Fitting a nanobody to the molybdopterin synthase sulfur carrier subunit

The site on the molybdopterin synthase sulfur carrier subunit from Piscirickettsiaceae poses a problem of mixed chemistry. Its strands offer aromatic and aliphatic side chains for burial, but lysines, histidines and a tail ending in glycines also lie within the site. A binder has to cover the greasy surface without stranding the polar groups that it takes out of water.

The target sequence is: MSKVTVKLFASLMQYLPINSTKHHGFDYDITKNPTVGYLIDDLKLPRNVIHIVLLNGVYLDAETRDQKVLTDGDVLGFWPPVAGG

The starting nanobody is: EVQLVESGGGVVQPGRSLRLSCAASGFTLSDDDMHWVRQAPGKGLEWIGNIDTDGDLDYNPSLKSLVTISRDDSTNTLYLQMNSLRAEDTAIYYCARENLGDDGGNYENGSISWGKGTLVTVSS

A model of the two together, with the target as the first chain:
Amino acid sequence: MSKVTVKLFASLMQYLPINSTKHHGFDYDITKNPTVGYLIDDLKLPRNVIHIVLLNGVYLDAETRDQKVLTDGDVLGFWPPVAGG
Amino acid sequence: EVQLVESGGGVVQPGRSLRLSCAASGFTLSDDDMHWVRQAPGKGLEWIGNIDTDGDLDYNPSLKSLVTISRDDSTNTLYLQMNSLRAEDTAIYYCARENLGDDGGNYENGSISWGKGTLVTVSS
Repeated sequence: MSKVTVKLFASLMQYLPINSTKHHGFDYDITKNPTVGYLIDDLKLPRNVIHIVLLNGVYLDAETRDQKVLTDGDVLGFWPPVAGG
Repeated sequence: EVQLVESGGGVVQPGRSLRLSCAASGFTLSDDDMHWVRQAPGKGLEWIGNIDTDGDLDYNPSLKSLVTISRDDSTNTLYLQMNSLRAEDTAIYYCARENLGDDGGNYENGSISWGKGTLVTVSS
């Protein structure tokens, strides 16, 4: 069974499934190699809160991320807007 | 007042090792998930890894063999050890605090705070 690990950080953790793992993430089944955009919409994640998207730890540009195809073993992280000094 | 101050950056030769520090004040490091991230010139952010409140470590798979994150609770300091540095490791390195907020299952008040970073230049 193919899967992606989805991690949601900070205020985005409120969107974790009830049966999720302890900290940030859960496994998302991928049968047909969905795109990042499909996954965002399927999980009903708030696009206005998603600021940084990391695929295997590497930033995906906001203008091209939706079309990025996910494959088995990928780790996809979603971060809200950051506050800085 | 919450502050994160990264230090230990500088110019290093390829193949060398470097340890970065993140001195935290205004909160206890072990109460939050702490992250290291970096940004190379002209590139997007790259997540290096984190240490959670239980001390469990998670790393970017592409960097896992080259980096080690640790925390010293007695000095409230987070560390990043980097080995076998390459020119592509040139970046500003930031530590980041992930405050989970009131976590009664609702994380609405969670936040991310960043330091100003420390520059590492890997140059022969």

All structures and effects on binding described here are computed, not measured. Numbering runs sequentially along each chain, with no antibody scheme, and residues belong to the nanobody unless marked as the target's.

In the starting model, framework residues Leu45 and Trp47 form backbone hydrogen bonds with target Tyr59 and Gly57. His35 in CDR1 rests on target Phe9 and Trp79, and Asp58 in CDR2 pairs with target Lys7. From CDR3, Glu98 reaches target Phe9, Ala10 and His24, while Ile112 lies against target Ala10, Trp79 and Val82. Each mutant is made from the best design so far, the incumbent, and compared with it.

Glu98Trp with Ser111Phe, both in CDR3, is expected to hurt badly. Glu98 had hydrogen bonds to target His24 and the backbone of target Ala10, whereas Ser111 only grazed that alanine. The mutant has no reliable docking position, so its contacts cannot be read. An indole may be too bulky for the glutamate's place, though either swap could be responsible.

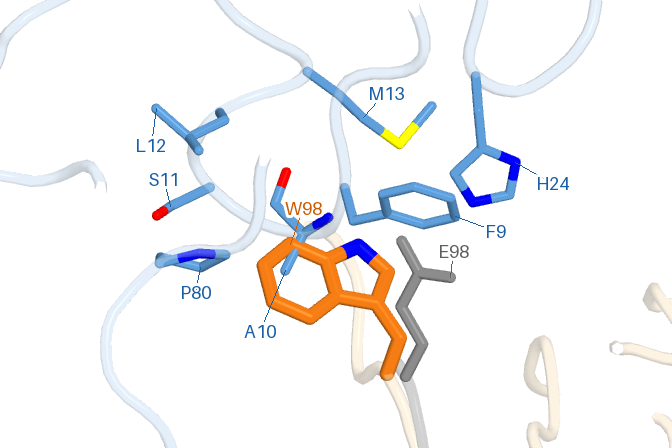
Glu98Trp is laid onto the earlier design's pose near target Phe9, Ala10 and His24, with the old side chain gray, the new one orange and target residues blue. These views use one predicted model apiece and draw its polar contacts as dashes; a bond that most other predictions lack is treated as absent in the text.

Asp52Tyr in CDR2, together with Ser111Tyr, is expected to help, and this mutant becomes the incumbent. Tyr52 keeps the aspartate's contact with target His23 and adds a hydrogen bond to target Lys7, while Tyr111 still only brushes target Ala10. Nearby, Asp56 gains a salt bridge to target Lys22 and a hydrogen bond to target His23, although Asp33 and Glu98 lose their bonds to target His24. The gains cluster around CDR2, suggesting that the ring seats that loop better.

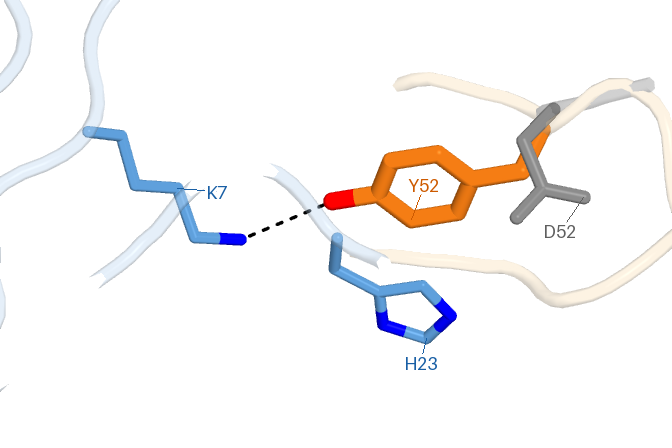
Asp52Tyr is shown with target Lys7 and His23.

Combining the reversion Tyr52Asp with Gly110Ala in CDR3 is expected to hurt. Ala110 sits against target Ala10, which the glycine hardly reached, and Glu98 recovers target His24. But Asp52 makes no lasting contact, and Asp56 loses its polar links to target Lys22 and His23. Those links may depend on the tyrosine.

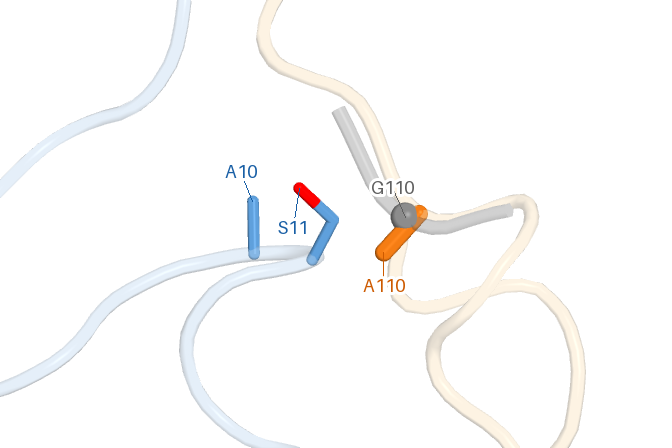
Gly110Ala appears beside target Ala10 and Ser11.

Asp33Ser in CDR1 plus Asp58Arg is expected to hurt severely. Asp33 was only just in touch with target His24, but Asp58 held a salt bridge to target Lys7. No dependable complex emerges for the mutant. Facing a lysine with another positive charge is the likelier cause, although the swaps are not separated.

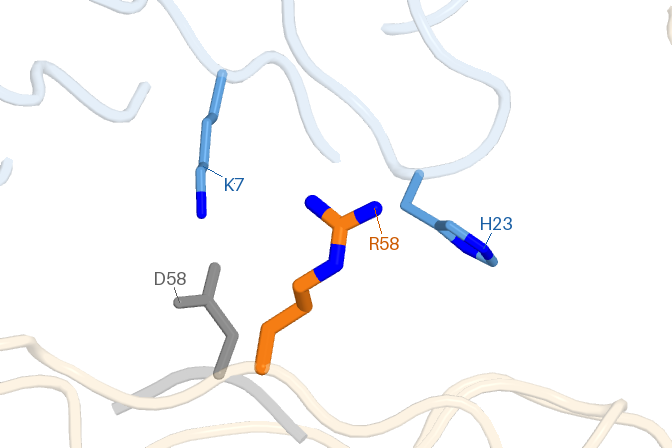
Asp58Arg is drawn with target Lys7 and His23.

Tyr52His with Ile112Gly is also expected to hurt a great deal. The nanobody's placement becomes uncertain, leaving only the old contacts to reason from. Ile112 lay among target Ala10, Trp79, Pro80 and Val82. Glycine removes that hydrophobic side chain and may loosen the backbone that bonded to target Ala83, while His52 may lack the tyrosine's reach toward target Lys7.

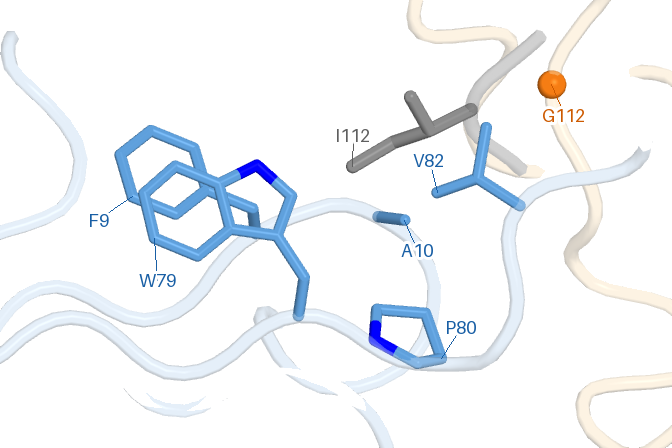
Ile112Gly is seen among target Ala10, Trp79, Pro80 and Val82.

On its own, Gly110Ala is expected to make little difference, and it is not kept. The added methyl again meets target Ala10, to no evident benefit. This clarifies the earlier pairing with Tyr52Asp, where the harm can now be traced to losing the tyrosine.

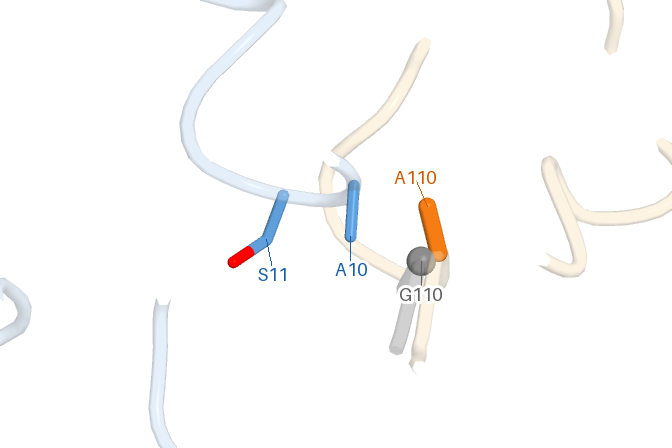
Target Ala10 and Ser11 are drawn around Gly110Ala.

The pair Tyr52Glu and Gly110Asn is expected to hurt. Asn110 gains contact with target Ala10, and Glu52 still leans on target His23, but the hydrogen bond to target Lys7 goes. Asp56 again loses its polar links and Leu100 leaves target Met13, while Asp33 and Glu98 bond to target His24 once more. Even with lysines nearby, a longer acid seems a poor substitute for the phenol.

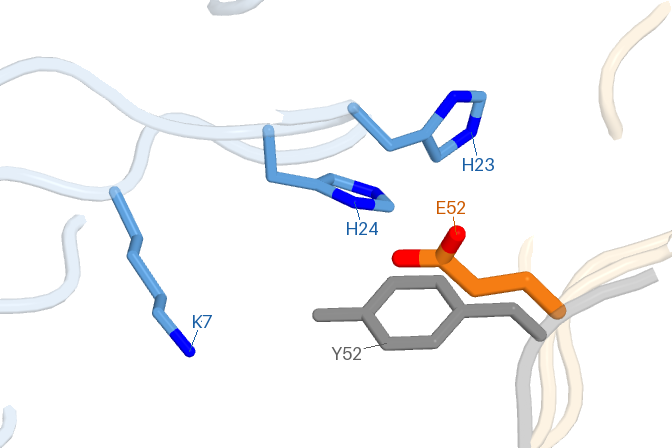
Tyr52Glu is shown near target Lys7, His23 and His24.

Tyr111Arg and Ile112Thr, neighbors in CDR3, are together expected to hurt. Arg111 picks up target Ala83. Thr112 retains target Trp79 and the backbone bond to target Ala83, but gives up target Ala10, Pro80 and Val82. Trp114 also loses its backbone bonds to the target's tail, and Trp47 comes away from target Trp79. A smaller, more polar residue at 112 probably supports this hydrophobic region less well.

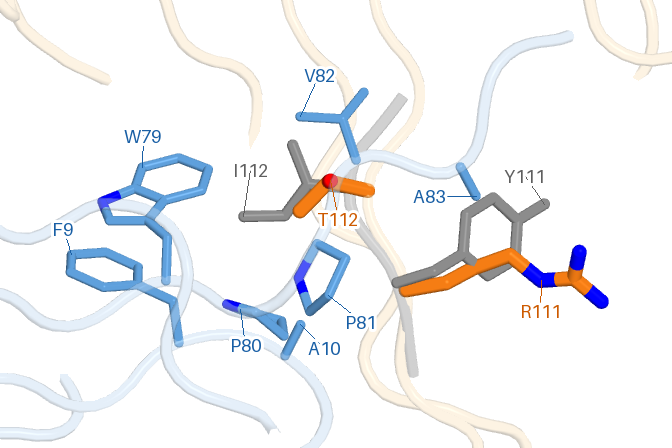
Ile112Thr and Tyr111Arg appear with target Trp79, Pro80, Val82 and Ala83.

Tyr52Asp, this time with Gly104Ser in CDR3, is expected to hurt. Position 104 has no persistent contact with the target as either residue. Asp52 only skims target His23 and makes no bond to target Lys7, and Asp56 lets go of target Lys22 and His23. New contacts from Asp33 to target His24 and from Tyr111 to target Ala83 apparently do not compensate.

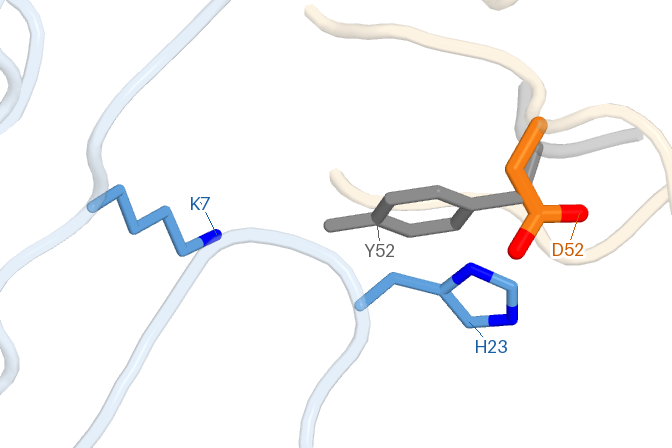
Tyr52Asp is drawn beside target Lys7 and His23.

Asp58Glu with Tyr111Thr is expected to help, and both swaps join Tyr52 in the incumbent. Glu58 makes the same salt bridge to target Lys7, and Thr111 is as marginal against target Ala10 as the tyrosine was, so the contacts do not explain the gain. The extra methylene might ease the geometry of the bridge, but neither swap can be credited alone.

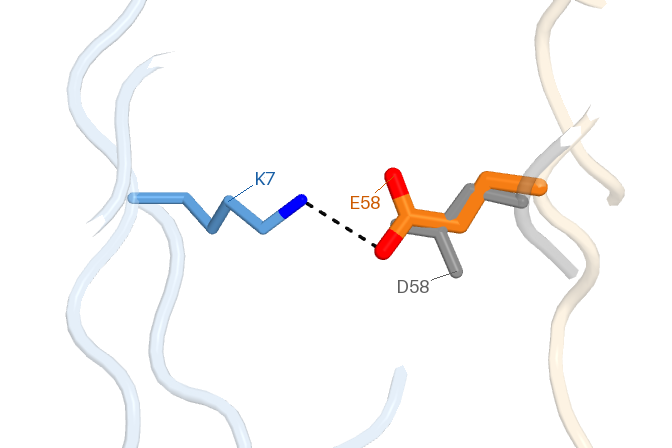
Asp58Glu is shown with target Lys7.

No appreciable change is expected from Glu108Met with Thr111Asn, so the incumbent stands. Before and after, residue 108 just brushes target Ser11 and Gln14, and residue 111 does the same at target Ala10. These CDR3 side chains probably remain largely in solvent, where their chemistry matters little.

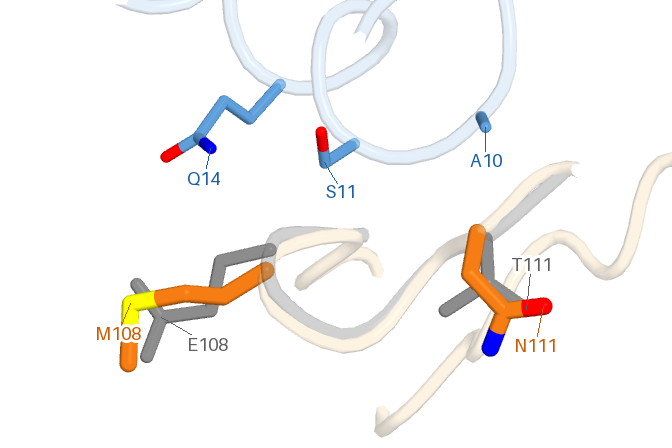
Glu108Met and Thr111Asn are seen with target Ala10, Ser11 and Gln14.

Glu98Ile combined with Ile112Val is expected to hurt. Ile98 stays against target Phe9 and Ala10 and adds target Trp79, but its side chain cannot hydrogen-bond to the backbone of target Ala10. Val112, a carbon shorter than before, no longer reaches that alanine, and Ser113 slips off target Ala83. The cost could come from an unpartnered backbone group, from thinner packing, or from both.

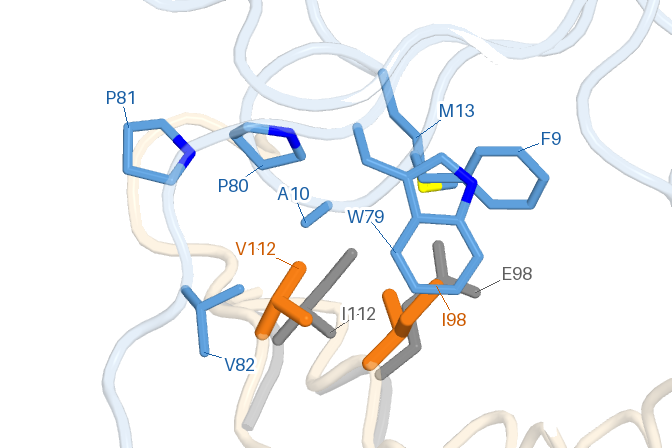
Ile112Val and Glu98Ile are drawn among target Phe9, Ala10, Trp79 and Val82.

Glu98Met with Tyr107Thr is expected to hurt heavily. Like isoleucine, Met98 trades the hydrogen bond to target Ala10 for contact with target Trp79. Further along CDR3, Tyr107 had covered target Met13 and Gln14; the threonine keeps the former and hydrogen-bonds to the backbone of the latter. Elsewhere, despite some new contacts, Asp56 loses its bond to target His23 and Ile112 leaves target Val82. Losing the ring at 107 may compound the loss of the carboxylate.

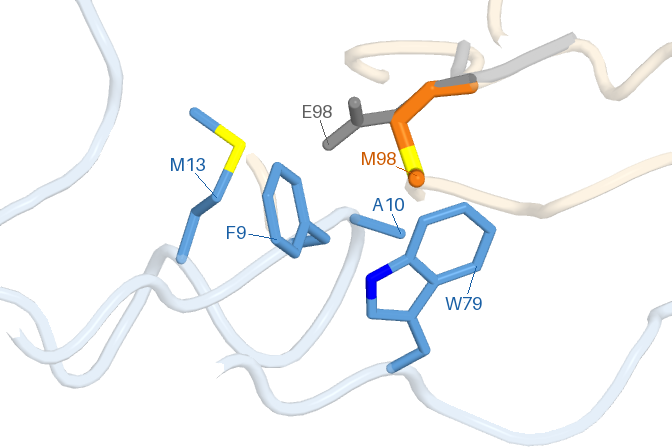
Glu98Met appears with target Phe9, Ala10, Met13 and Trp79.

The mutant carrying Glu58Gln and Glu98Tyr is expected to hurt binding greatly. It settles into no trustworthy pose. Glutamine lacks the charge for the salt bridge to target Lys7, and tyrosine puts a large ring where glutamate bonded to the backbone of target Ala10. The resemblance to the Trp98 mutant suggests limited room here, though each aromatic comes with another swap.

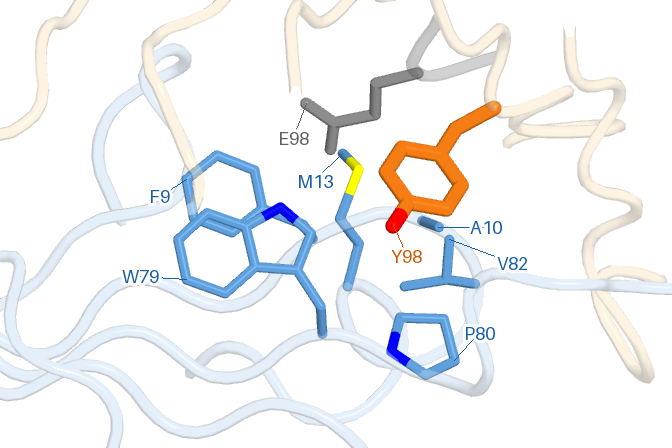
Glu98Tyr is shown among target Phe9, Ala10, Met13 and Trp79.

Reverting CDR2 through Tyr52Asp and Glu58Asp is expected to hurt sharply. Asp58 still pairs with target Lys7, but Asp52 loses the bond to that lysine and scarcely reaches target His23. Asp54 and Asp56 both lose salt bridges to target Lys22, and Ile112 parts from target Val82. Once again, the return of Asp33 and Glu98 to target His24 seems a poor exchange for the CDR2 network.

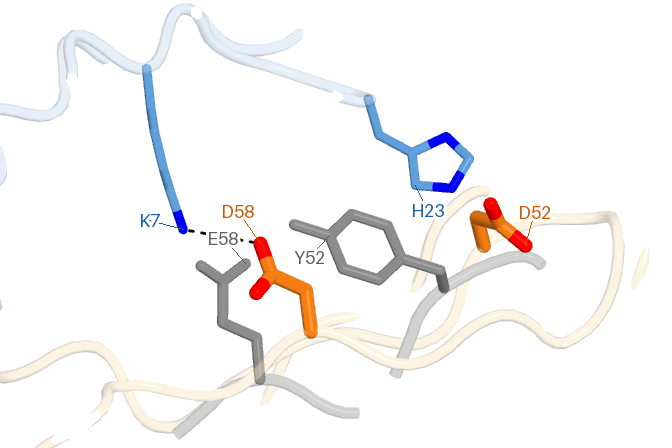
Tyr52Asp and Glu58Asp are drawn with target Lys7 and His23.

Thr111Asp alone is expected neither to help nor to hurt, and the threonine stays. Both residues merely graze target Ala10. Such tolerance of a new charge hints that Glu58 mattered more than Thr111 in their shared gain, although shedding Tyr111 could also have contributed.

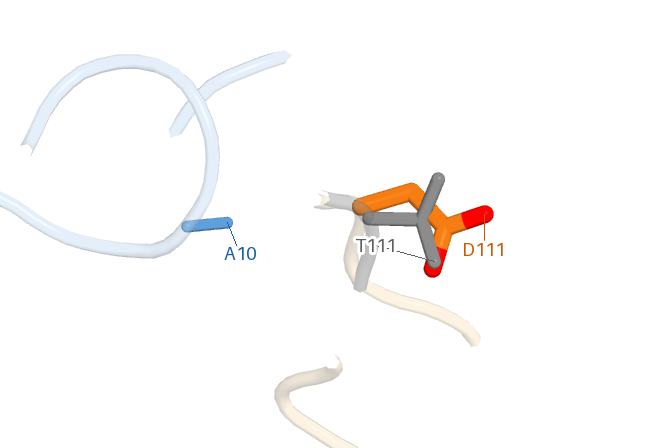
Thr111Asp is seen beside target Ala10.

Leu100Tyr, a single swap in CDR3, is expected to help and gives a new incumbent. The leucine rested on target Met13. Tyrosine preserves that contact and extends to target His24, both lying against it and hydrogen-bonding to it. A phenol seems well suited to this spot, offering a nonpolar face to the methionine and a polar tip to the imidazole, with no contacts lost elsewhere.

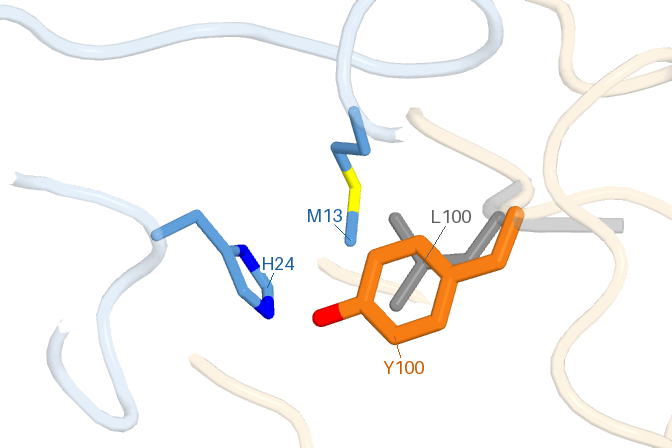
Leu100Tyr is shown with target Met13 and His24.

Pairing Tyr107Ser with Gly110Asn is expected to hurt. Ser107 still touches target Met13 and Gln14, while Asn110 gains contact with target Ala10 and a backbone hydrogen bond to target Ser11, so the contacts alone do not account for the decline. Serine presumably buries less of the target's helix than the ring did, but Asn110 is not cleared, since its earlier mutant also fared worse.

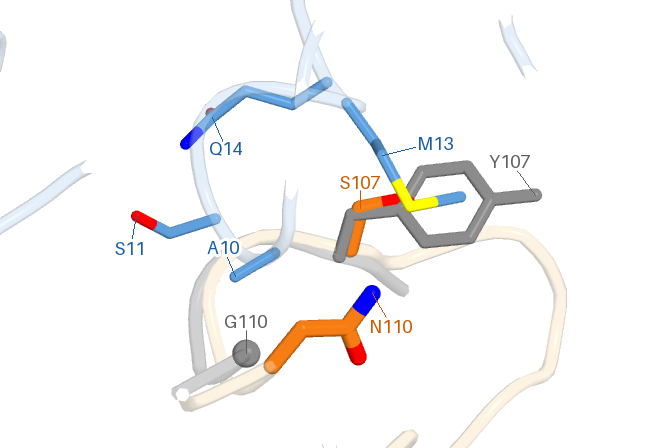
Tyr107Ser and Gly110Asn appear with target Ala10, Ser11, Met13 and Gln14.

The best design overall carries Asp52Tyr, Asp58Glu, Leu100Tyr and Ser111Thr. Together these swaps are expected to help greatly relative to the start, and the interface is predicted with confidence.

Its sequence is: EVQLVESGGGVVQPGRSLRLSCAASGFTLSDDDMHWVRQAPGKGLEWIGNIYTDGDLEYNPSLKSLVTISRDDSTNTLYLQMNSLRAEDTAIYYCARENYGDDGGNYENGTISWGKGTLVTVSS

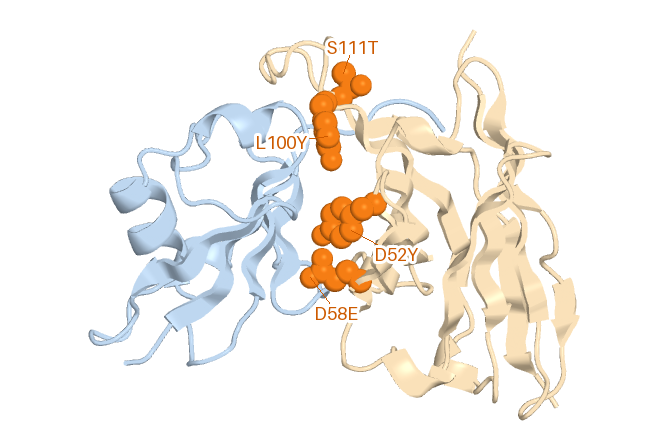
The whole final complex is shown with the target pale blue, the nanobody pale orange and the side chains that differ from the start as orange spheres.

Against this target, the predictions favor a hydrophobic center supported by backbone hydrogen bonds. His35, Leu45, Trp47 and Trp114, never varied here, cover target Phe9, Ile52, Leu54, Trp79 and Val82, and a full-sized aliphatic residue, Ile112, completes the packing beside the target's tail. In CDR2 they favor tyrosine at 52 for target Lys7 and His23, an acid at 58, probably glutamate, for the same lysine, and keeping Asp54 and Asp56 within reach of target Lys22. In CDR3 they favor glutamate at 98 for the backbone of target Ala10, tyrosine at 100 across target Met13 and His24, and tyrosine at 107 over target Met13 and Gln14. Peripheral positions such as 108 and 111 appear to leave more freedom.

The predictions argue against an acid at 52, a positive or neutral residue at 58, a greasy or aromatic one at 98, and smaller side chains at 107 or 112. Apart from the case at 52, those cautions rest on paired swaps whose effects are not separated. The clearest predicted gains come from side chains that keep an existing contact while reaching a further polar partner, as Tyr52 and Tyr100 do.